User: The target is a peptidase S24-like protein from Neisseriaceae.

Target sequence: MSKTPSAIPARLIGNSGKPIDQAEKQPAPLELSNELADRLGIHLENCGFFMADGIAMKPTFEGECLILADLSDTILKDGKIYCLEIGAHRWVRRVQVLLDKIILMADNPDYADMEISGEDLNRLNVLGRVRGVWRTFP

Starting minibinder: DEREEIMIALMLRIFALLDELDDEDEDFEEIILELIAFMKEIFASMPDVGRIEVWYESPESGVAYEITIDRNGIRIKRRRR

Predicted structure:
């Protein structure tokens, strides 16, 4: 008797700079077959994916790309990149951790930093730590 | 949709191989050969893709990898943040 699930859901957790999608009240999962996941030896329960577009994180990444985040890694570490939720919007930003505040930084210096402090910290939800990004071309 | 799922699975495998590069007990050359073989699998699975750009950050070392994969080969840069 075998109990392998038929599919392991992959979670889409946002789009860069946009409100949470029309399906915001429920996950919009990307599902992989169990056969493919088992063949590759990949466990997806801690993976989240974020679809980015734009130049805010240039030169680290830019354009239409897919971001992998570790959803179990939600304690902010200075200088690392996270998927974040503030209000109804989700972003990908590098974080600077200071005594009483958090600075959300775009790697592109043309973009302004966002300072989160005091009661505004209650509006910040850390979704996961960015581990990798990829972009495909013809 | 199925193409995205296949790409995600393949990229997760690439990230796992990059984690092995940070392990000083691993043979660097053997890992690079595995990446090259995997590159060929990616392009065989997705013939309309000609180039892939990857950024990856090791959770333990903080080393970032900037990788370009195309039909001519793979280029890997390591950067300390």
């Amino acid at each position: 008797m075998s109990k392998t699930p038929s599919a392991i859901p992959a979670r889409l957790i946002g789009n860069s700079g946009k409100p949470i999608d029309q399906a915001e009240k429920q996950p919009a999962p990307l599902e992989l077959s169990n056969e493919l996941a088992d063949r590759l030896g990949i466990h997806l329960e801690n993976c989240g994916f974020f679809m980015a577009d734009g130049i805010a994180m240039k030169p680290t990444f830019e354009g239409e790309c897919l971001i992998l985040a570790d959803l179990s890694d939600t304690i902010l570490k200075d200088g690392k990149i996270y998927c974040l939720e503030i209000g109804a919007h989700r972003w990908v930003r590098r974080v600077q951790v200071l005594l009483d505040k958090i600075i959300l930084m775009a790697d592109n210096p043309d973009y302004a930093d966002m300072e989160i402090s005091g009661e505004d910290l209650n509006r910040l939800n850390v979704l996961g730590r960015v581990r990798g990004v990829w972009r495909t071309f013809p | 949709d199925e193409r995205e799922e296949i790409m995600i699975a393949l990229m997760l495998r690439i990230f796992a191989l990059l984690d092995e590069l940070d392990d000083e007990d691993e043979d660097f050359e053997e890992i690079i050969l595995e990446l090259i073989a995997f590159m060929k699998e990616i392009f065989a699975s997705m013939p309309d893709v000609g180039r892939i750009e990857v950024w990856y950050e090791s959770p333990e070392s903080g080393v970032a990898y900037e990788i370009t994969i195309d039909r001519n080969g793979i280029r890997i840069k390591r950067r300390r943040r």

All structures and binding outcomes here are computed predictions, and none comes from an assay.

In the binder's first helix, I8 rests against the target's L30, F49 and L66. Is I8W predicted to be better, worse or a tie?

Reply: Worse. W8 keeps L30 and F49 and reaches P27, but loses L66. The bulky ring probably fits this hydrophobic patch less well than isoleucine. The starting design remains the template.

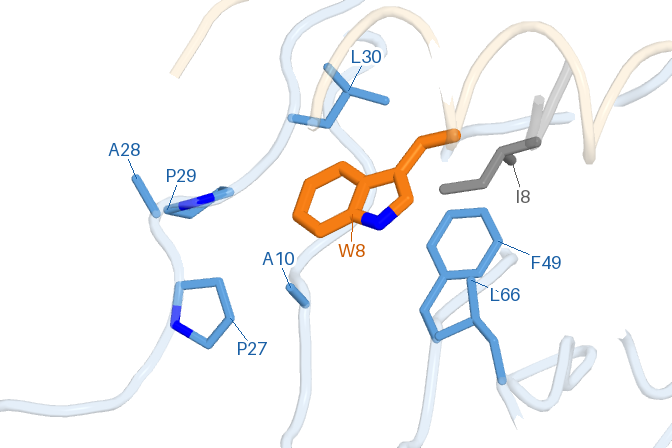
I8W near the target's P27, L30, F49 and L66, with the old side chain gray, the new one orange and target residues blue. Here and below, any dashes link polar atoms that lie close in one sampled model; a bond that most other predictions lack is treated as absent in the text.

User: The binder's loop residue P59 lies against the target's R131. What is expected from P59S?

Reply: Probably unchanged binding, so the template stays. S59 only grazes R129 and R131, while the binder's E57 adds a backbone hydrogen bond to R131. Proline seems dispensable here.

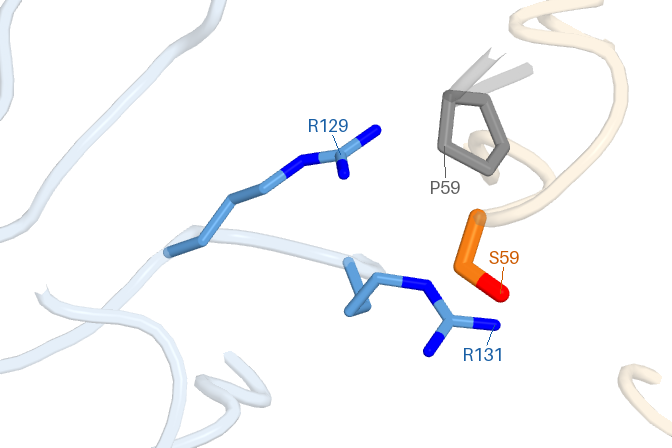
P59S beside the target's R129 and R131.

User: W55, in the binder's first strand, contacts the target's T60, I81, G132 and V133, and pairs with V133 backbone to backbone. Does W55S hurt predicted binding?

Reply: Yes, severely, and it is dropped. The backbone hydrogen bond survives, but the side-chain contacts vanish. Serine is likely too small and polar to cover the surface the ring buried.

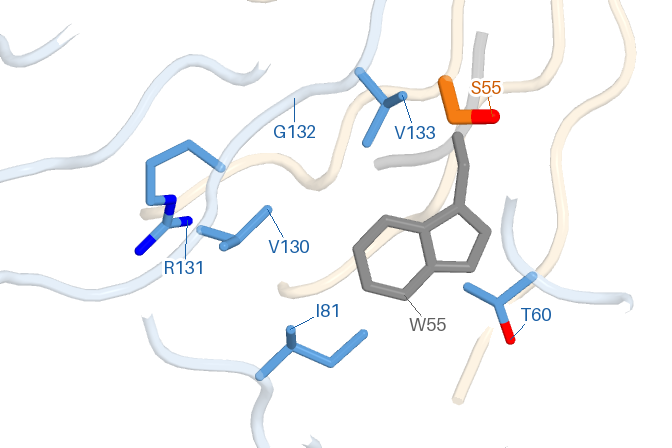
W55S with the target's T60, I81, G132 and V133.

User: D19, in the binder's first helix, has no steady target contact. Is predicted binding gained or reduced with D19E?

Reply: Gained, and this mutant becomes the template. E19 lightly brushes the target's R39, L40 and R131. Along the helix, binder R13 now meets target L36, F15 meets V133, and A16 meets R39. Glutamate favors helices more than aspartate and reaches farther toward the arginines, which may help seat the helix.

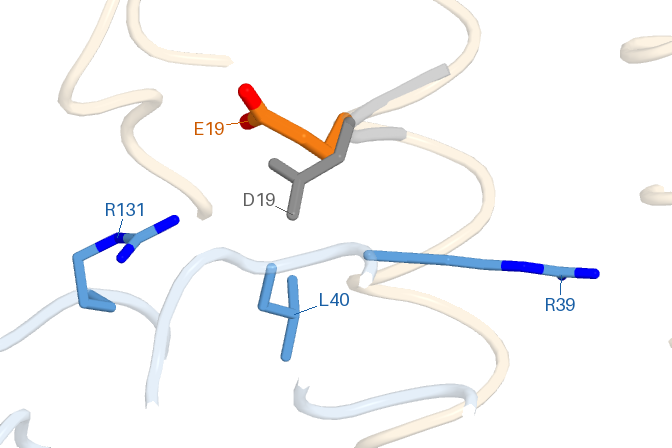
D19E near the target's R39, L40 and R131, with the old binder laid onto the new pose.

User: Next door, the binder's E20 lies against the target's R39 and forms a salt bridge with it. How would you classify E20S?

Reply: A predicted tie, leaving the template as it is. S20 hydrogen-bonds to R39, so a neutral polar partner apparently suffices.

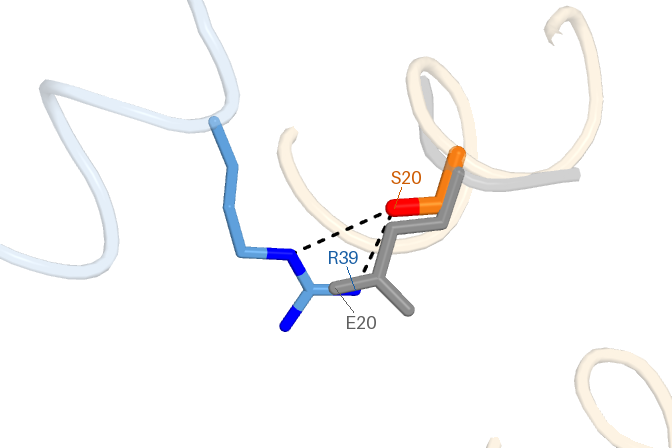
E20S beside the target's R39.

User: The binder's strand residue E53 pairs with the backbone of the target's R135 and touches F137. What is the expected outcome of E53N?

Reply: Probably no change, so E53 stays. N53 keeps both interactions, and the binder's L12 picks up the target's L32. The backbone pairing likely matters more than the charge.

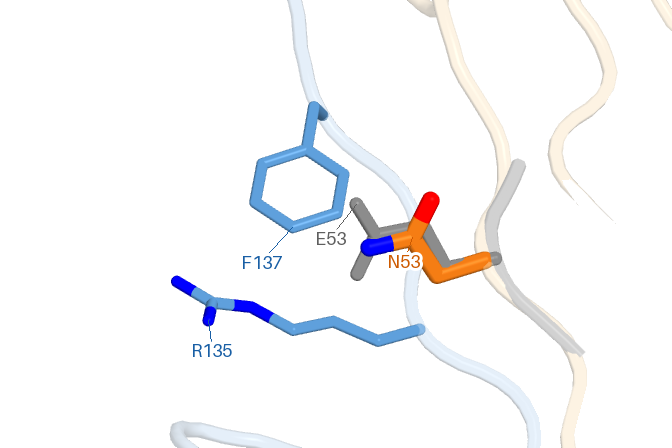
E53N with the target's R135 and F137.

User: Farther along that strand, E57 forms salt bridges with the target's K80 and R129, and backbone hydrogen bonds with R131. Does E57W harm binding in the model?

Reply: Yes, so it is not kept. W57 retains the backbone pairing and spreads over the target's T60, I81 and V130 through V133, but the salt bridges disappear. The binder's W55 also loses I81, G132 and V133. Despite small gains elsewhere, the new ring seems to give up useful charge pairing only to compete with W55.

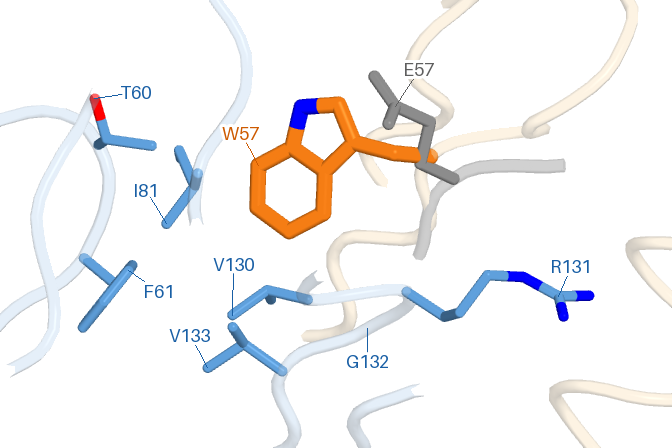
E57W with the target's T60, I81 and V130 through V133.

User: E5, early in the binder's first helix, makes no lasting target contact. Does E5F raise or lower predicted binding?

Reply: Neither, and the template holds. F5 settles against the target's Q26, A28 and P29, but this peripheral contact appears to add little.

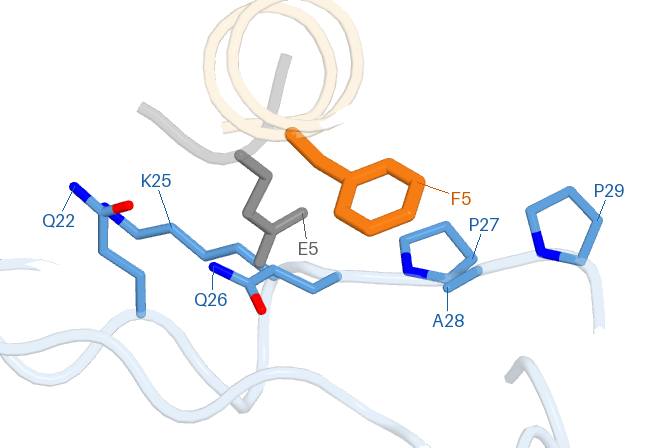
E5F near the target's Q26, A28 and P29.

User: M7, in the same helix, leans on the target's W134. Is M7Q better, worse or a tie?

Reply: It is predicted to be better, and joins D19E in the template. Q7 hydrogen-bonds to W134. Glutamine is about as long as methionine, and its amide may supply a more specific contact with the tryptophan.

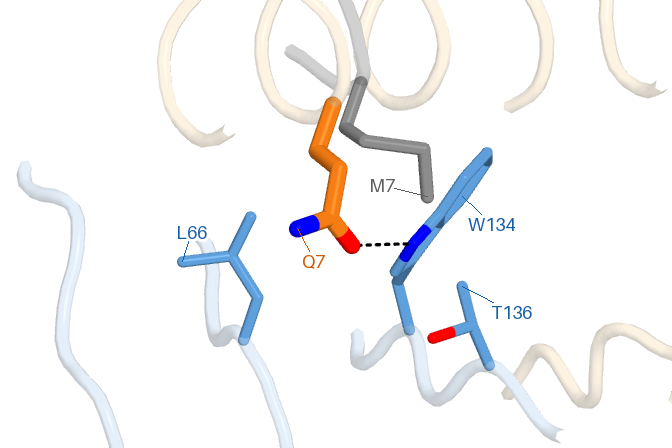
M7Q with the target's L66, W134 and T136.

User: The binder's helix residue F15 sits among the target's L40, L68, G132 and V133. What should we expect from F15Y?

Reply: Probably diminished binding, so F15 stays. Y15 keeps L40, L68 and G132 and hydrogen-bonds to the V133 backbone, while the binder's M46 loses the target's W134. That bond may not repay the cost of burying a hydroxyl in a largely nonpolar pocket.

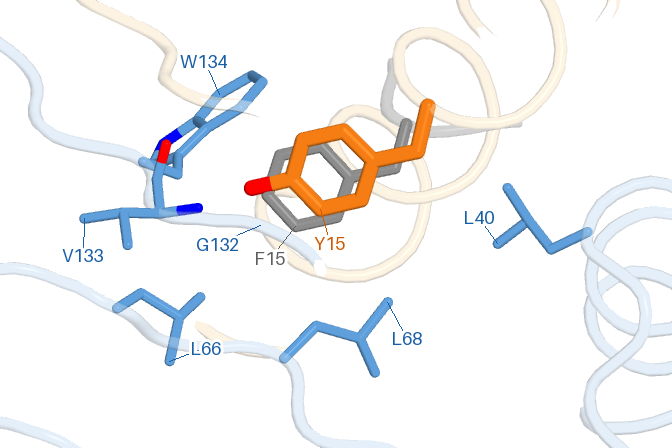
F15Y among the target's L40, L68, G132 and V133.

User: D48, in a binder loop, only skims the target's F137 and P138. Does D48G hurt?

Reply: No, predicted binding is essentially unchanged, as is the template. G48 skims the same residues, suggesting the side chain contributes little. New contacts from binder E4 to target I13 and from Q7 to W134 bring no evident benefit.

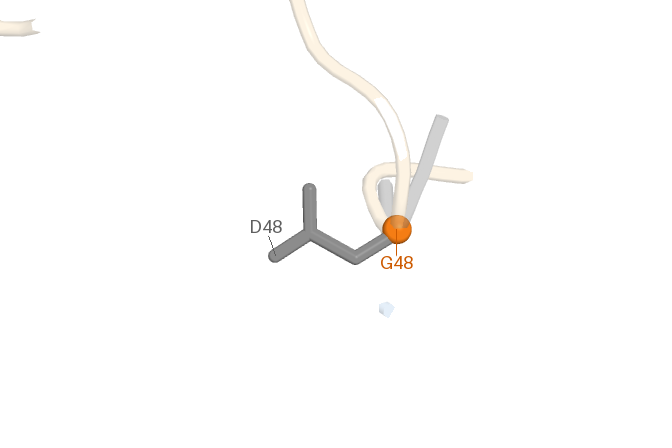
D48G, with no target residue close enough to be drawn.

User: Back to the binder's F15, against the target's L40, L68, G132 and V133. Is predicted binding gained or reduced with F15Q?

Reply: Greatly reduced, and the mutant is set aside. Q15 holds only L68. The binder's Q7 and M46 also lose their hold on the target's W134, and A16 loses R39. Tyrosine added polarity but kept the ring, whereas glutamine gives up the ring too, so the pocket seems to need nonpolar bulk.

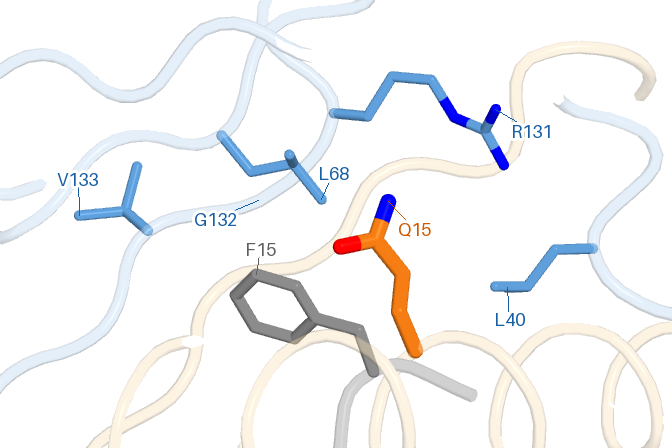
F15Q among the target's L40, L68, G132 and V133.

User: The binder's strand residue R51 rests on the target's F137 and pairs with its backbone. Where does R51A rank?

Reply: As a predicted tie, so it isn't adopted. A51 preserves both interactions, suggesting the long side chain is unnecessary. Binder E53 gains a salt bridge to target R135, while E19 loses one it makes with R131 in the template, and A16 loses L40.

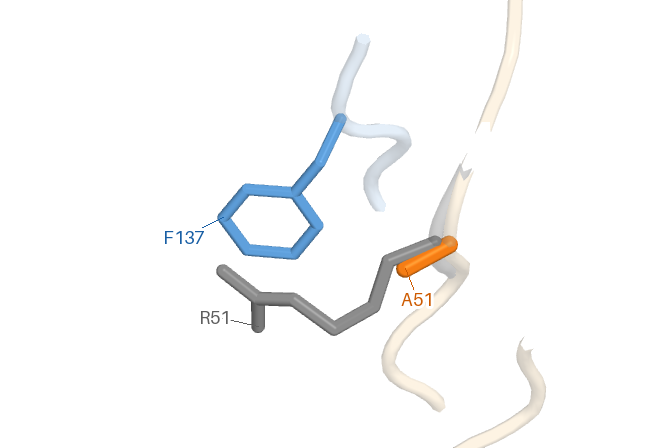
R51A beside the target's F137.

User: The binder's G50 also hydrogen-bonds to the backbone of the target's F137. What is the likely outcome of G50A?

Reply: Binding is expected to stay the same, and G50 remains. A50 makes the same bond, so there is apparently room for a methyl group.

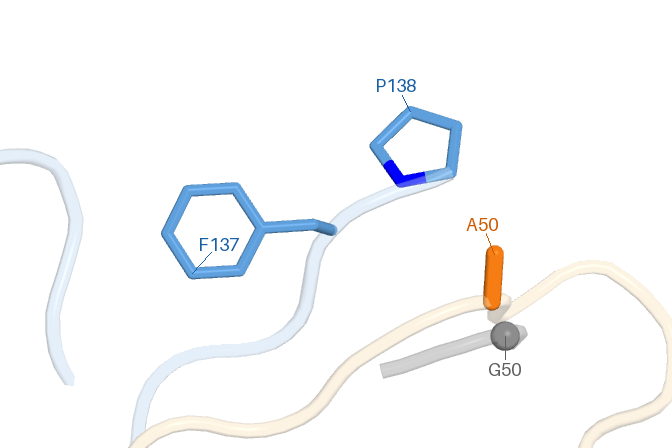
G50A near the target's F137 and P138.

User: L17, in the binder's first helix, has only glancing contact with the target's R39. Does L17V weaken predicted binding?

Reply: No, it is about level, and the template stands. V17 is just as marginal, which probably explains the tolerance. The binder's E34 gains a salt bridge with R39, without apparent benefit.

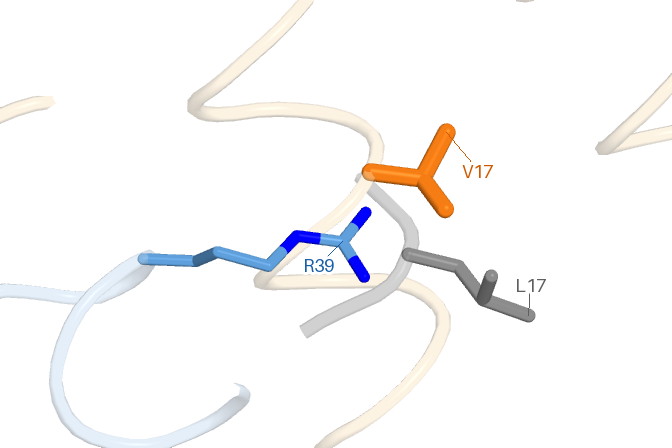
L17V near the target's R39.

User: Again at the binder's R51, with its side-chain and backbone contacts to the target's F137, is binding gained or reduced with R51Q?

Reply: Neither, by prediction, so R51 stays. Q51 keeps both contacts, consistent with a position that works mainly through its backbone. As with alanine, binder E19 loses its salt bridge to target R131, so that bridge alone may not explain the D19E gain.

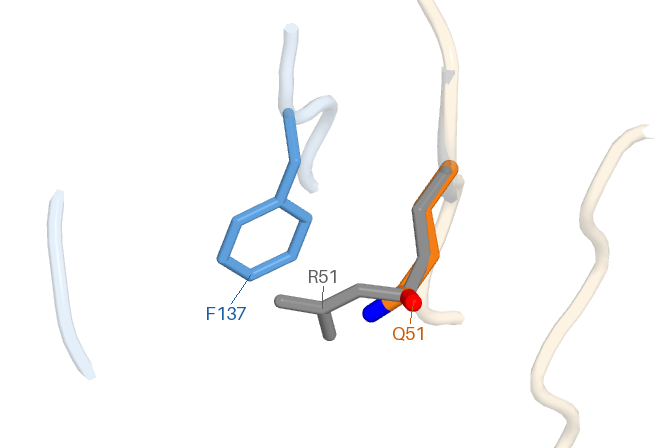
R51Q beside the target's F137.

User: Which design is best overall, and what does this target want from a binder?

Reply: The best is M7Q+D19E, predicted to bind better than the starting design and with a confidently modelled interface.

Its sequence: DEREEIQIALMLRIFALLEELDDEDEDFEEIILELIAFMKEIFASMPDVGRIEVWYESPESGVAYEITIDRNGIRIKRRRR

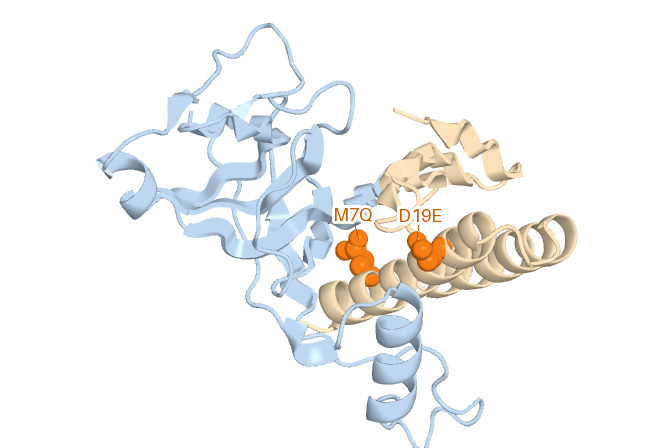
The whole final complex, with the target pale blue, the binder pale orange and the side chains of Q7 and E19 as orange spheres.

The predictions favor a binder strand that pairs with the target's R131 to F137 stretch, alongside a helix covering the hydrophobic surface around F49, L66, L68 and W134. The clearest anchors are the binder's F15 and W55, both large aromatics. Binder position 8 prefers isoleucine to tryptophan.

Around that core, they favor glutamine at binder position 7 for the target's W134, glutamate at 19 near R39 and R131, and glutamate at 57 for K80 and R129. Binder positions 5, 17, 20, 48, 50, 51, 53 and 59 tolerate the edits tried, without gain.

They argue against shrinking either aromatic anchor, adding polarity at 15, or forcing tryptophan into 8 or 57, even when an edit creates new contacts.